# Substitutions in a nanobody designed against a bacterial glyoxalase

Target, a bacterial glyoxalase: MNSKVRPNLINLINSNTSDIERFQNEVLRPIIKMQNNLLVAFFKNYIKNNKIKFNTLKAEVQENKINTILTKDINFKNILIGSIIGHLEENEIEIYFKYKTEINKRIIQIIKQRLHDNFIIHDEAS

Starting nanobody (numbered sequentially, without an antibody scheme): QVQLVETGGGLVQPGGSLRLSCTASGFTVSFNAMTWYRQAPGKQRELVAVISAIEGRTNYTDSVRGRFTISRDNTKNMVYLQMNSLKPEDTAVYYCNVRFEGSWGQGTQVTVSS

Predicted structure:
Amino acid sequence: MNSKVRPNLINLINSNTSDIERFQNEVLRPIIKMQNNLLVAFFKNYIKNNKIKFNTLKAEVQENKINTILTKDINFKNILIGSIIGHLEENEIEIYFKYKTEINKRIIQIIKQRLHDNFIIHDEAS
Amino acid sequence: QVQLVETGGGLVQPGGSLRLSCTASGFTVSFNAMTWYRQAPGKQRELVAVISAIEGRTNYTDSVRGRFTISRDNTKNMVYLQMNSLKPEDTAVYYCNVRFEGSWGQGTQVTVSS
Repeated sequence: MNSKVRPNLINLINSNTSDIERFQNEVLRPIIKMQNNLLVAFFKNYIKNNKIKFNTLKAEVQENKINTILTKDINFKNILIGSIIGHLEENEIEIYFKYKTEINKRIIQIIKQRLHDNFIIHDEAS
Repeated sequence: QVQLVETGGGLVQPGGSLRLSCTASGFTVSFNAMTWYRQAPGKQRELVAVISAIEGRTNYTDSVRGRFTISRDNTKNMVYLQMNSLKPEDTAVYYCNVRFEGSWGQGTQVTVSS
């Protein structure tokens, strides 16, 4: 009589990478999607207050502008990160602290893509 | 959760005009880039027009530039496609979509027949 089935060690070996990827897809992406309107509003307010005539720029320049702002303006970047991590549940906070650097990078990359998708219009449809 | 309902299609002669409407629910059109696509029988869906979340920024595929106008009414949470100078090659099912969603509605049929 076989009383037990041994756990799959391959799943355990991949656990850390799978945990961060799972956290991104199950926690970060839903929160960032929920916060879409706020993120768009924060960026609109930022370009207004800094007198950036964003809508007159070519798509490549718009892309570089978003990337530069989210890279170089640490205060603005931290406000955006704060708007996402403020929605974490208690059990999610411990995961965030453990992988803070990598999670913050993923938050910013997802926000960059969302701002690109909402603001940047590419001319060519081939 | 997110629903997009296209209306306003119909049968029209070449040179005619139609205005398509897209009613959005489950999200706010003013904070999202919105698109119109079309799909002719046996062809892939193609982008027709896009409107940015920032004011005054639109673009079009070359075959409709100058004839079609995308717009939105934030008060009604709606997106429009004004189609002028219609040609038989504009015959297709037209879909609106939000840039972050892959779900498609039923679309609205536009038929331009000579």

Nothing here was measured: all structures and effects on binding are computed predictions.

## 1. Mutant Ser52Thr/Ala53Gly

The Ser52Thr/Ala53Gly mutant is predicted to bind far less strongly than the starting nanobody, which remains the parent sequence. In CDR2, Ser52 hydrogen-bonds to the backbone of target Asn118 and Phe119, while Ala53 rests against both and bonds through its backbone to target Lys44 and Asn118. The mutant cannot be placed reliably. Threonine may crowd this close-fitting turn, or glycine may loosen it.

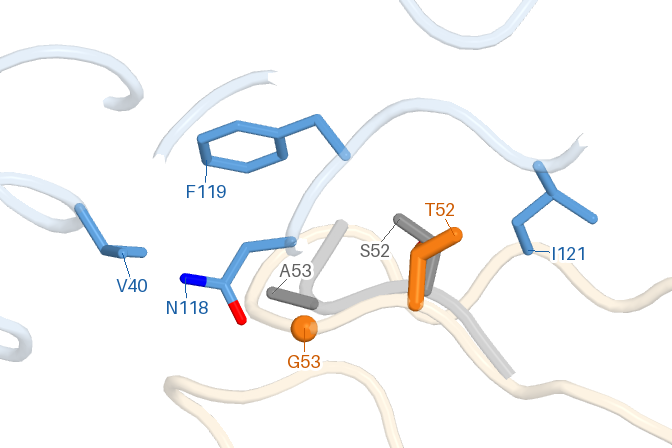
Ser52Thr/Ala53Gly overlaid on the parent pose, with old side chains gray, new ones orange, and target Asn118, Phe119 and Ile121 blue. These views use one predicted model apiece and draw its polar contacts as dashes; a bond that most other predictions lack is treated as absent in the text.

## 2. Mutant Asn32Ser/Glu101Ser

Asn32Ser/Glu101Ser binds the target far worse in the model and is discarded. Asn32 in CDR1 hydrogen-bonds to target Asn36, and Glu101 in CDR3 grazes target Lys33. The shorter serines may reach neither partner, although no dependable complex is available to show this.

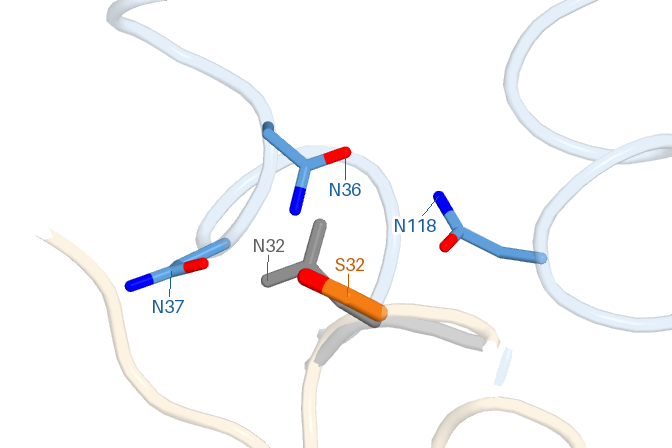
Asn32Ser overlaid on the parent pose, near target Asn36, Asn37 and Asn118.

## 3. Mutant Val50Ile/Phe100Leu

The predicted change in binding for Val50Ile/Phe100Leu is an increase, and this mutant becomes the parent sequence. Residue 50 in CDR2 still lies against target Ile121, and residue 100 in CDR3 against target Arg114 and Asp117. A better nonpolar fit is plausible, but the unchanged partners do not explain the gain.

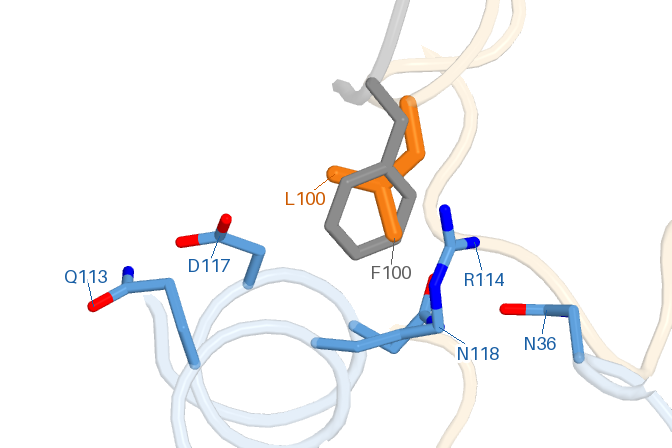
Phe100Leu beside target Arg114, Asp117 and Asn118.

## 4. Mutant Ala33Val/Ile54Val/Leu100Phe

Ala33Val/Ile54Val/Leu100Phe is expected to bind far less strongly than the new parent sequence and is dropped. Ala33 in CDR1 touches target Asn118 and bonds to it through the backbone, while Ile54 in CDR2 meets target Phe54, Asn55 and Phe119. No clear binding mode emerges for the mutant. Because the starting nanobody accommodates Phe100, crowding at 33 or lost packing at 54 seems the likelier cause.

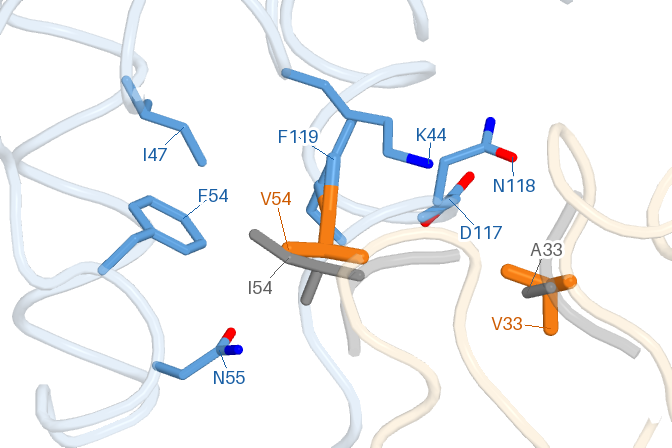
Ala33Val and Ile54Val with target Phe54, Asn55, Asn118 and Phe119.

## 5. Mutant Asn32Asp/Ile51Phe/Ile54Thr

Asn32Asp/Ile51Phe/Ile54Thr binds far worse, as modelled, and is not retained. It puts a charge beside target Asn36, enlarges a residue that only brushes target Ile121, and brings a hydroxyl to target Phe54 and Phe119. Any of these could account for the mutant's uncertain placement.

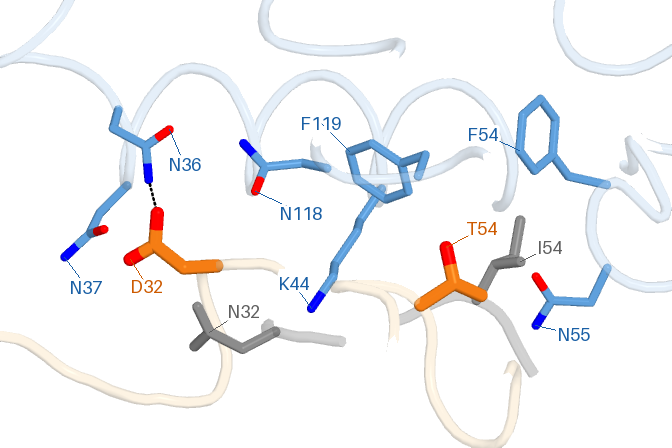
Asn32Asp and Ile54Thr with target Asn36, Phe54 and Phe119.

## 6. Mutant Phe31Leu/Glu101Leu

For Phe31Leu/Glu101Leu, computed binding shows a large decrease, so the parent sequence stands. There, Phe31 in CDR1 covers target Asn37, Val40 and Ala41, and Glu101 now forms a salt bridge with target Lys33. The mutant's position is unresolved, but leucine cannot form that ion pair and may cover the helix less well than a ring.

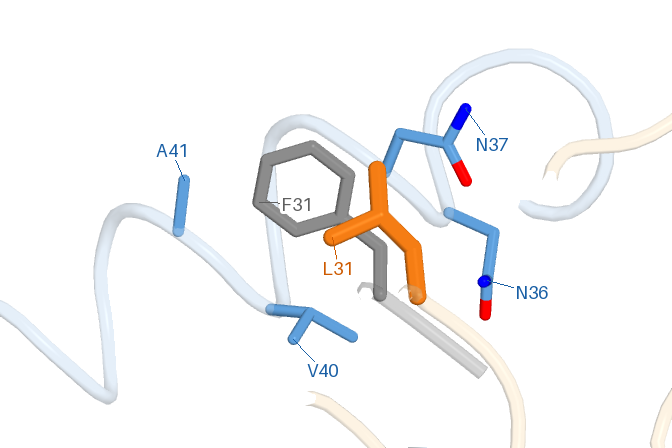
Phe31Leu beside target Asn37, Val40 and Ala41.

## 7. Mutant Ile54Pro/Arg57Thr

Ile54Pro/Arg57Thr is predicted to bind much less strongly and is set aside. Arg57 in CDR2 hydrogen-bonds to target Gln62 and the backbone of target Asn55 and Leu57. Threonine is probably too short to do so, and proline may distort the loop where Ile54 meets target Phe119. No reliable complex results.

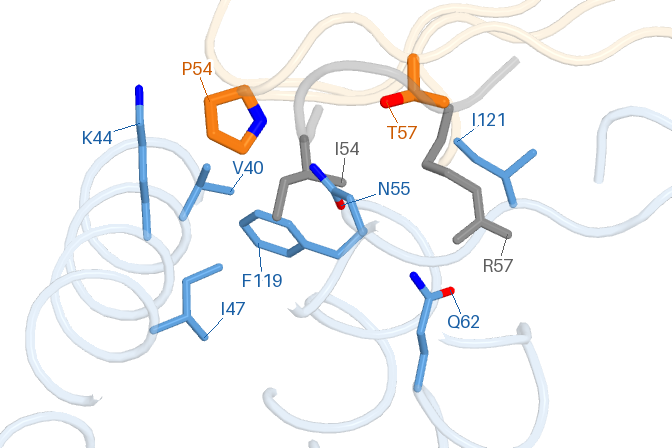
Ile54Pro/Arg57Thr with target Asn55, Gln62 and Phe119.

## 8. Mutant Ala33Tyr/Arg57His

Ala33Tyr/Arg57His binds the target far worse by prediction and is discarded. The mutant has no well-defined orientation. Tyrosine may not fit where Ala33 meets target Asn118, and histidine lacks arginine's reach toward target Asn55, Leu57 and Gln62.

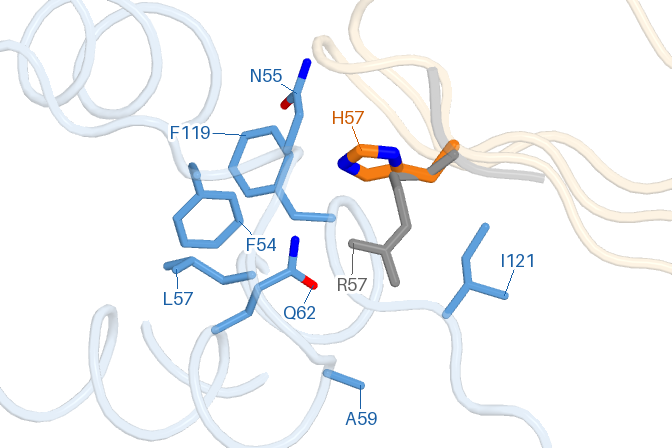
Arg57His overlaid on the parent pose, near target Asn55, Leu57 and Gln62.

## 9. Mutant Arg99Leu

The modelled effect of Arg99Leu is a large decrease in binding, and arginine is kept. Arg99 in CDR3 hydrogen-bonds to the backbone of target Asp117 and Ile120. A leucine side chain offers no hydrogen-bond donor, and this substitution alone leaves the complex ill-defined, suggesting that arginine anchors the loop.

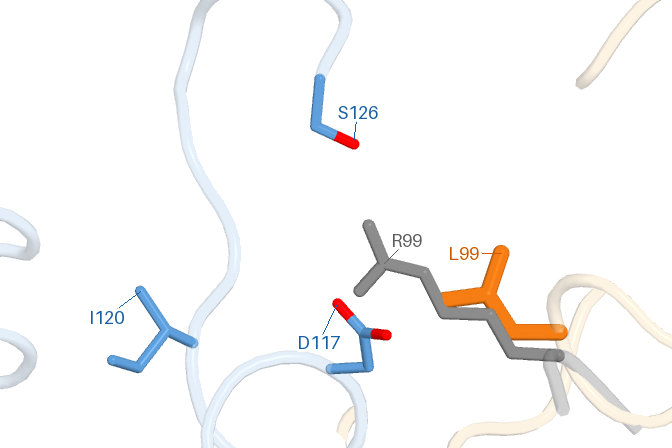
Arg99Leu overlaid on the parent pose, near target Asp117, Ile120 and Ser126.

## 10. Mutant Phe31His/Ala33Asn

Phe31His/Ala33Asn is expected to bind far less strongly and is dropped. Histidine is a more polar partner than phenylalanine for target Val40 and Ala41, and asparagine needs more room than alanine beside target Asn118. Either might explain why the mutant finds no convincing fit.

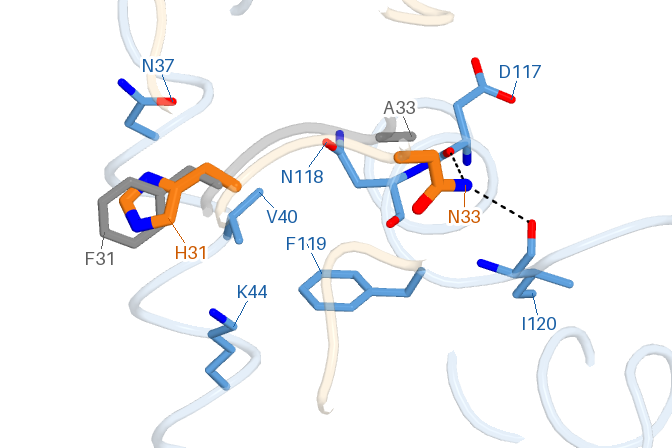
Phe31His/Ala33Asn with target Asn37, Val40 and Asn118.

## 11. Mutant Phe31Leu/Ile51Val/Ser52Arg

Phe31Leu/Ile51Val/Ser52Arg binds much worse in the model and is not carried forward. Ser52 sits against target Phe119 and Ile121 while bonding to the target backbone, so arginine probably lacks space. With the mutant's geometry uncertain, losing the Phe31 ring or trimming the peripheral Ile51 may also contribute.

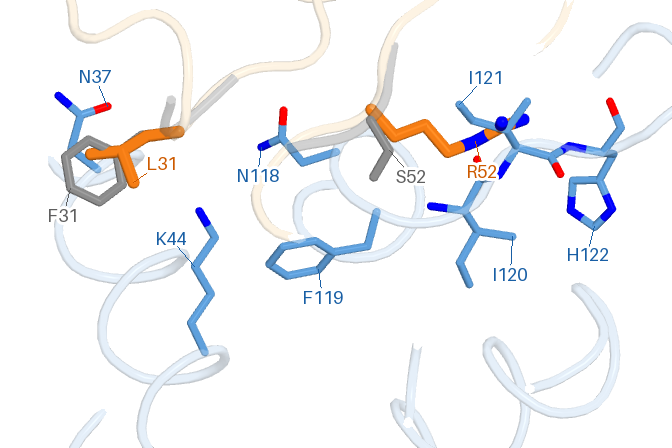
Phe31Leu and Ser52Arg overlaid on the parent pose, near target Asn37, Phe119 and Ile121.

## 12. Mutant Ile50Phe

For Ile50Phe, predicted binding falls steeply, leaving the parent sequence unchanged. Valine and isoleucine both fit against target Ile121, whereas phenylalanine yields no trustworthy arrangement. The ring presumably exceeds the available space.

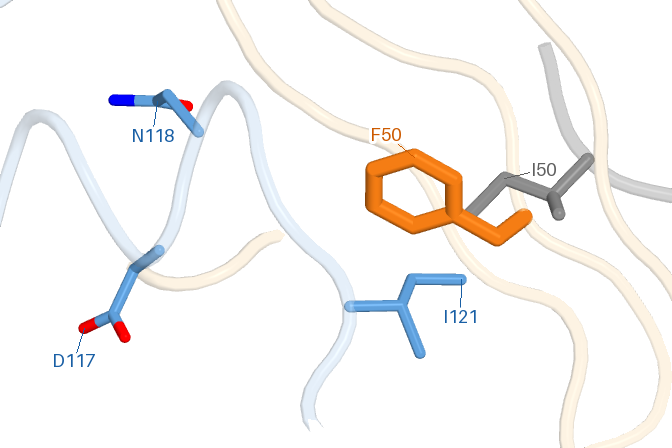
Ile50Phe with target Asp117, Asn118 and Ile121.

## 13. Mutant Ala33Ser/Ile50Val/Arg99Ala

Ala33Ser/Ile50Val/Arg99Ala is computed to bind far less strongly and is discarded. The mutant cannot be positioned with confidence, although Val50 is tolerated in the starting nanobody. Losing the Arg99 bonds to target Asp117 and Ile120 could suffice, as mutant 9 suggests, so the effect of serine beside target Asn118 remains unknown.

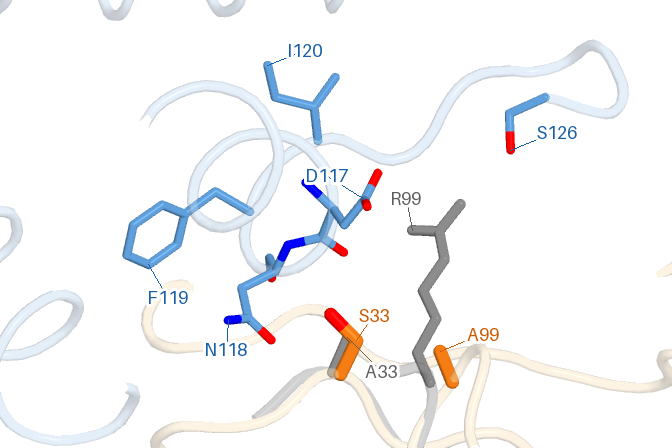
Ala33Ser and Arg99Ala overlaid on the parent pose, near target Asp117, Asn118 and Ile120.

## 14. Mutant Phe31Val/Ile54Thr/Leu100Val

Phe31Val/Ile54Thr/Leu100Val binds far worse, according to the model, and is set aside. The substitutions shrink side chains that meet target Val40, Phe119 and Arg114, respectively. Reduced packing across the CDRs may be why no settled complex appears.

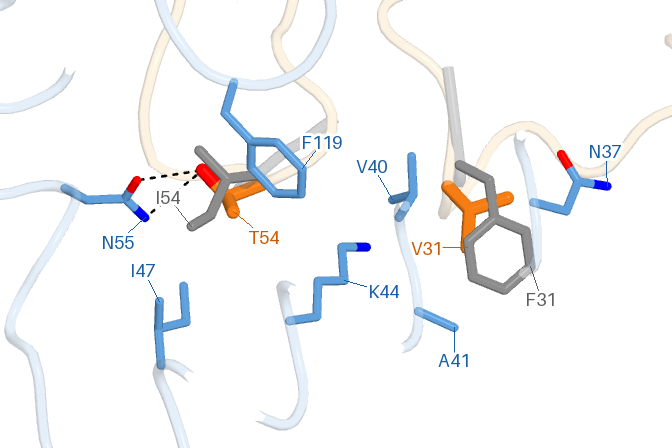
Phe31Val and Ile54Thr with target Val40, Ala41, Asn55 and Phe119.

## 15. Mutant Ile54Thr/Glu55Thr

The predicted result of Ile54Thr/Glu55Thr is a large decrease in binding, and neither substitution is kept. Glu55 bonds to target Asn55 through its backbone, which threonine could in principle preserve. Suspicion therefore falls on the polar Thr54 beside target Phe54 and Phe119, but its effect is not isolated and the mutant's placement is unreliable.

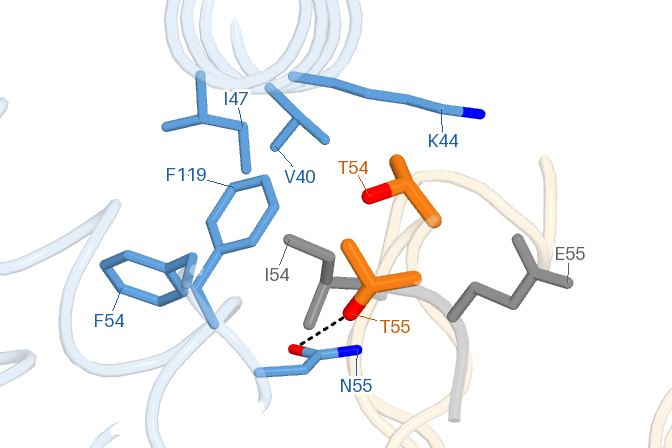
Ile54Thr/Glu55Thr with target Phe54, Asn55 and Phe119.

## 16. Mutant Ala33Gly

Ala33Gly is expected to bind much less strongly, so alanine stays. Removing only the methyl group beside target Asn118 leaves no credible binding mode. Lost packing, greater backbone flexibility or both may be responsible.

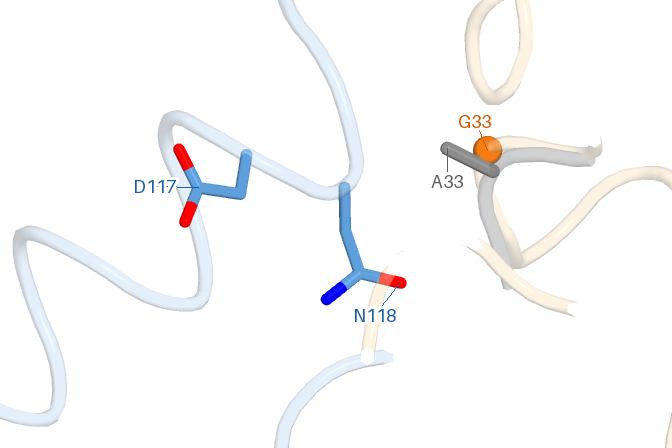
Ala33Gly beside target Asp117 and Asn118.

## 17. Mutant Asn32Tyr

Asn32Tyr binds the target better in the model and becomes the parent sequence. Tyrosine lies against target Asn36, replacing asparagine's hydrogen bond with packing. Its broad ring may more than compensate for that bond and for contacts lost elsewhere, between binder Phe31 and target Ala41 and between binder Ile54 and target Phe54.

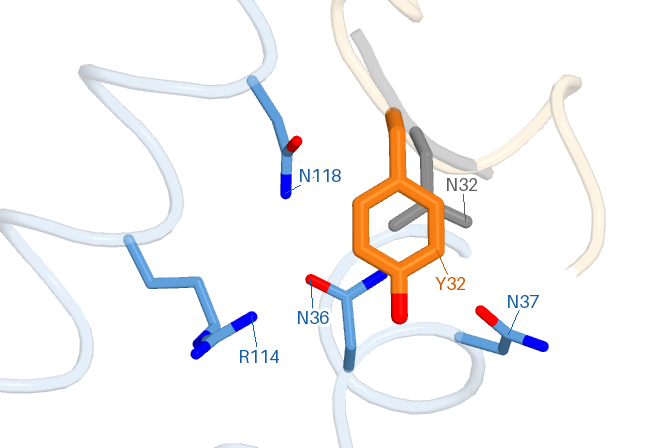
Asn32Tyr with target Asn36, Asn37, Arg114 and Asn118.

## 18. Mutant Ile50Ala/Asn59Tyr/Leu100Ile

The computed change in binding for Ile50Ala/Asn59Tyr/Leu100Ile is an increase, and all three substitutions are retained. Ala50 still touches target Ile121, and Ile100 still meets target Arg114 and Asp117. Whereas Asn59 contacts only target Ile121, Tyr59 extends along target His122 and Asp123 as well, perhaps helped by the room that alanine frees.

The framework also engages target Glu124, through a Tyr60 backbone hydrogen bond and an Arg65 salt bridge. Meanwhile, Ala33 and Ser52 lose their hydrogen bonds to target Asn118, and Arg99 loses its bond to target Asp117. Wider coverage of the target's C-terminal loop plausibly outweighs these losses, though no single substitution can be credited.

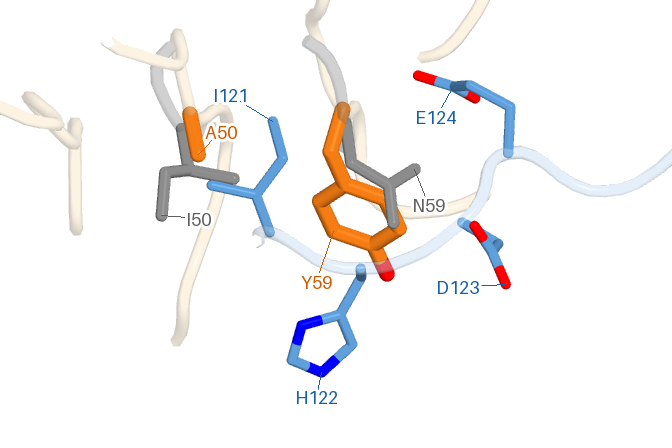
Ile50Ala and Asn59Tyr with target Ile121, His122, Asp123 and Glu124.

## What the predictions favor

Mutant 18 is the best design overall, with a confidently modelled interface and far better predicted binding than the starting nanobody. Its net substitutions are Asn32Tyr/Val50Ala/Asn59Tyr/Phe100Ile.

Final nanobody: QVQLVETGGGLVQPGGSLRLSCTASGFTVSFYAMTWYRQAPGKQRELVAAISAIEGRTYYTDSVRGRFTISRDNTKNMVYLQMNSLKPEDTAVYYCNVRIEGSWGQGTQVTVSS

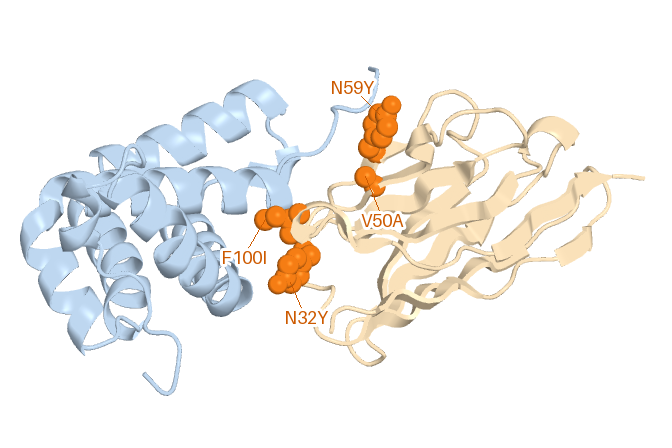
The final complex, with the target pale blue, the nanobody pale orange and side chains that differ from the start as orange spheres.

The predictions favor a binder that follows target residues 117–124 closely, with small side chains at the center: Ala33, Ser52 and Ala53 against target Asn118 and Phe119. Binder position 50 accepts alanine, valine or isoleucine beside target Ile121. Around this center, they favor aromatic Phe31 and Tyr32 on the target helix bearing Asn36 and Val40, and aliphatic Ile54 against target Phe119. Tyr59 and leucine or isoleucine at binder position 100 are also favored, though only tested in combinations. Long, charged side chains complete the interface, with Arg57 and Arg99 reaching the target backbone, and Arg57, Arg65 and Glu101 pairing with target Asp123, Glu124 and Lys33, respectively.

Single substitutions argue most directly against glycine at binder position 33, phenylalanine at 50 and leucine at 99. Combined substitutions also suggest avoiding extra bulk at 33 or 52, smaller or more polar residues at 31 or 54, and loss of the charged side chains at 57 or 101.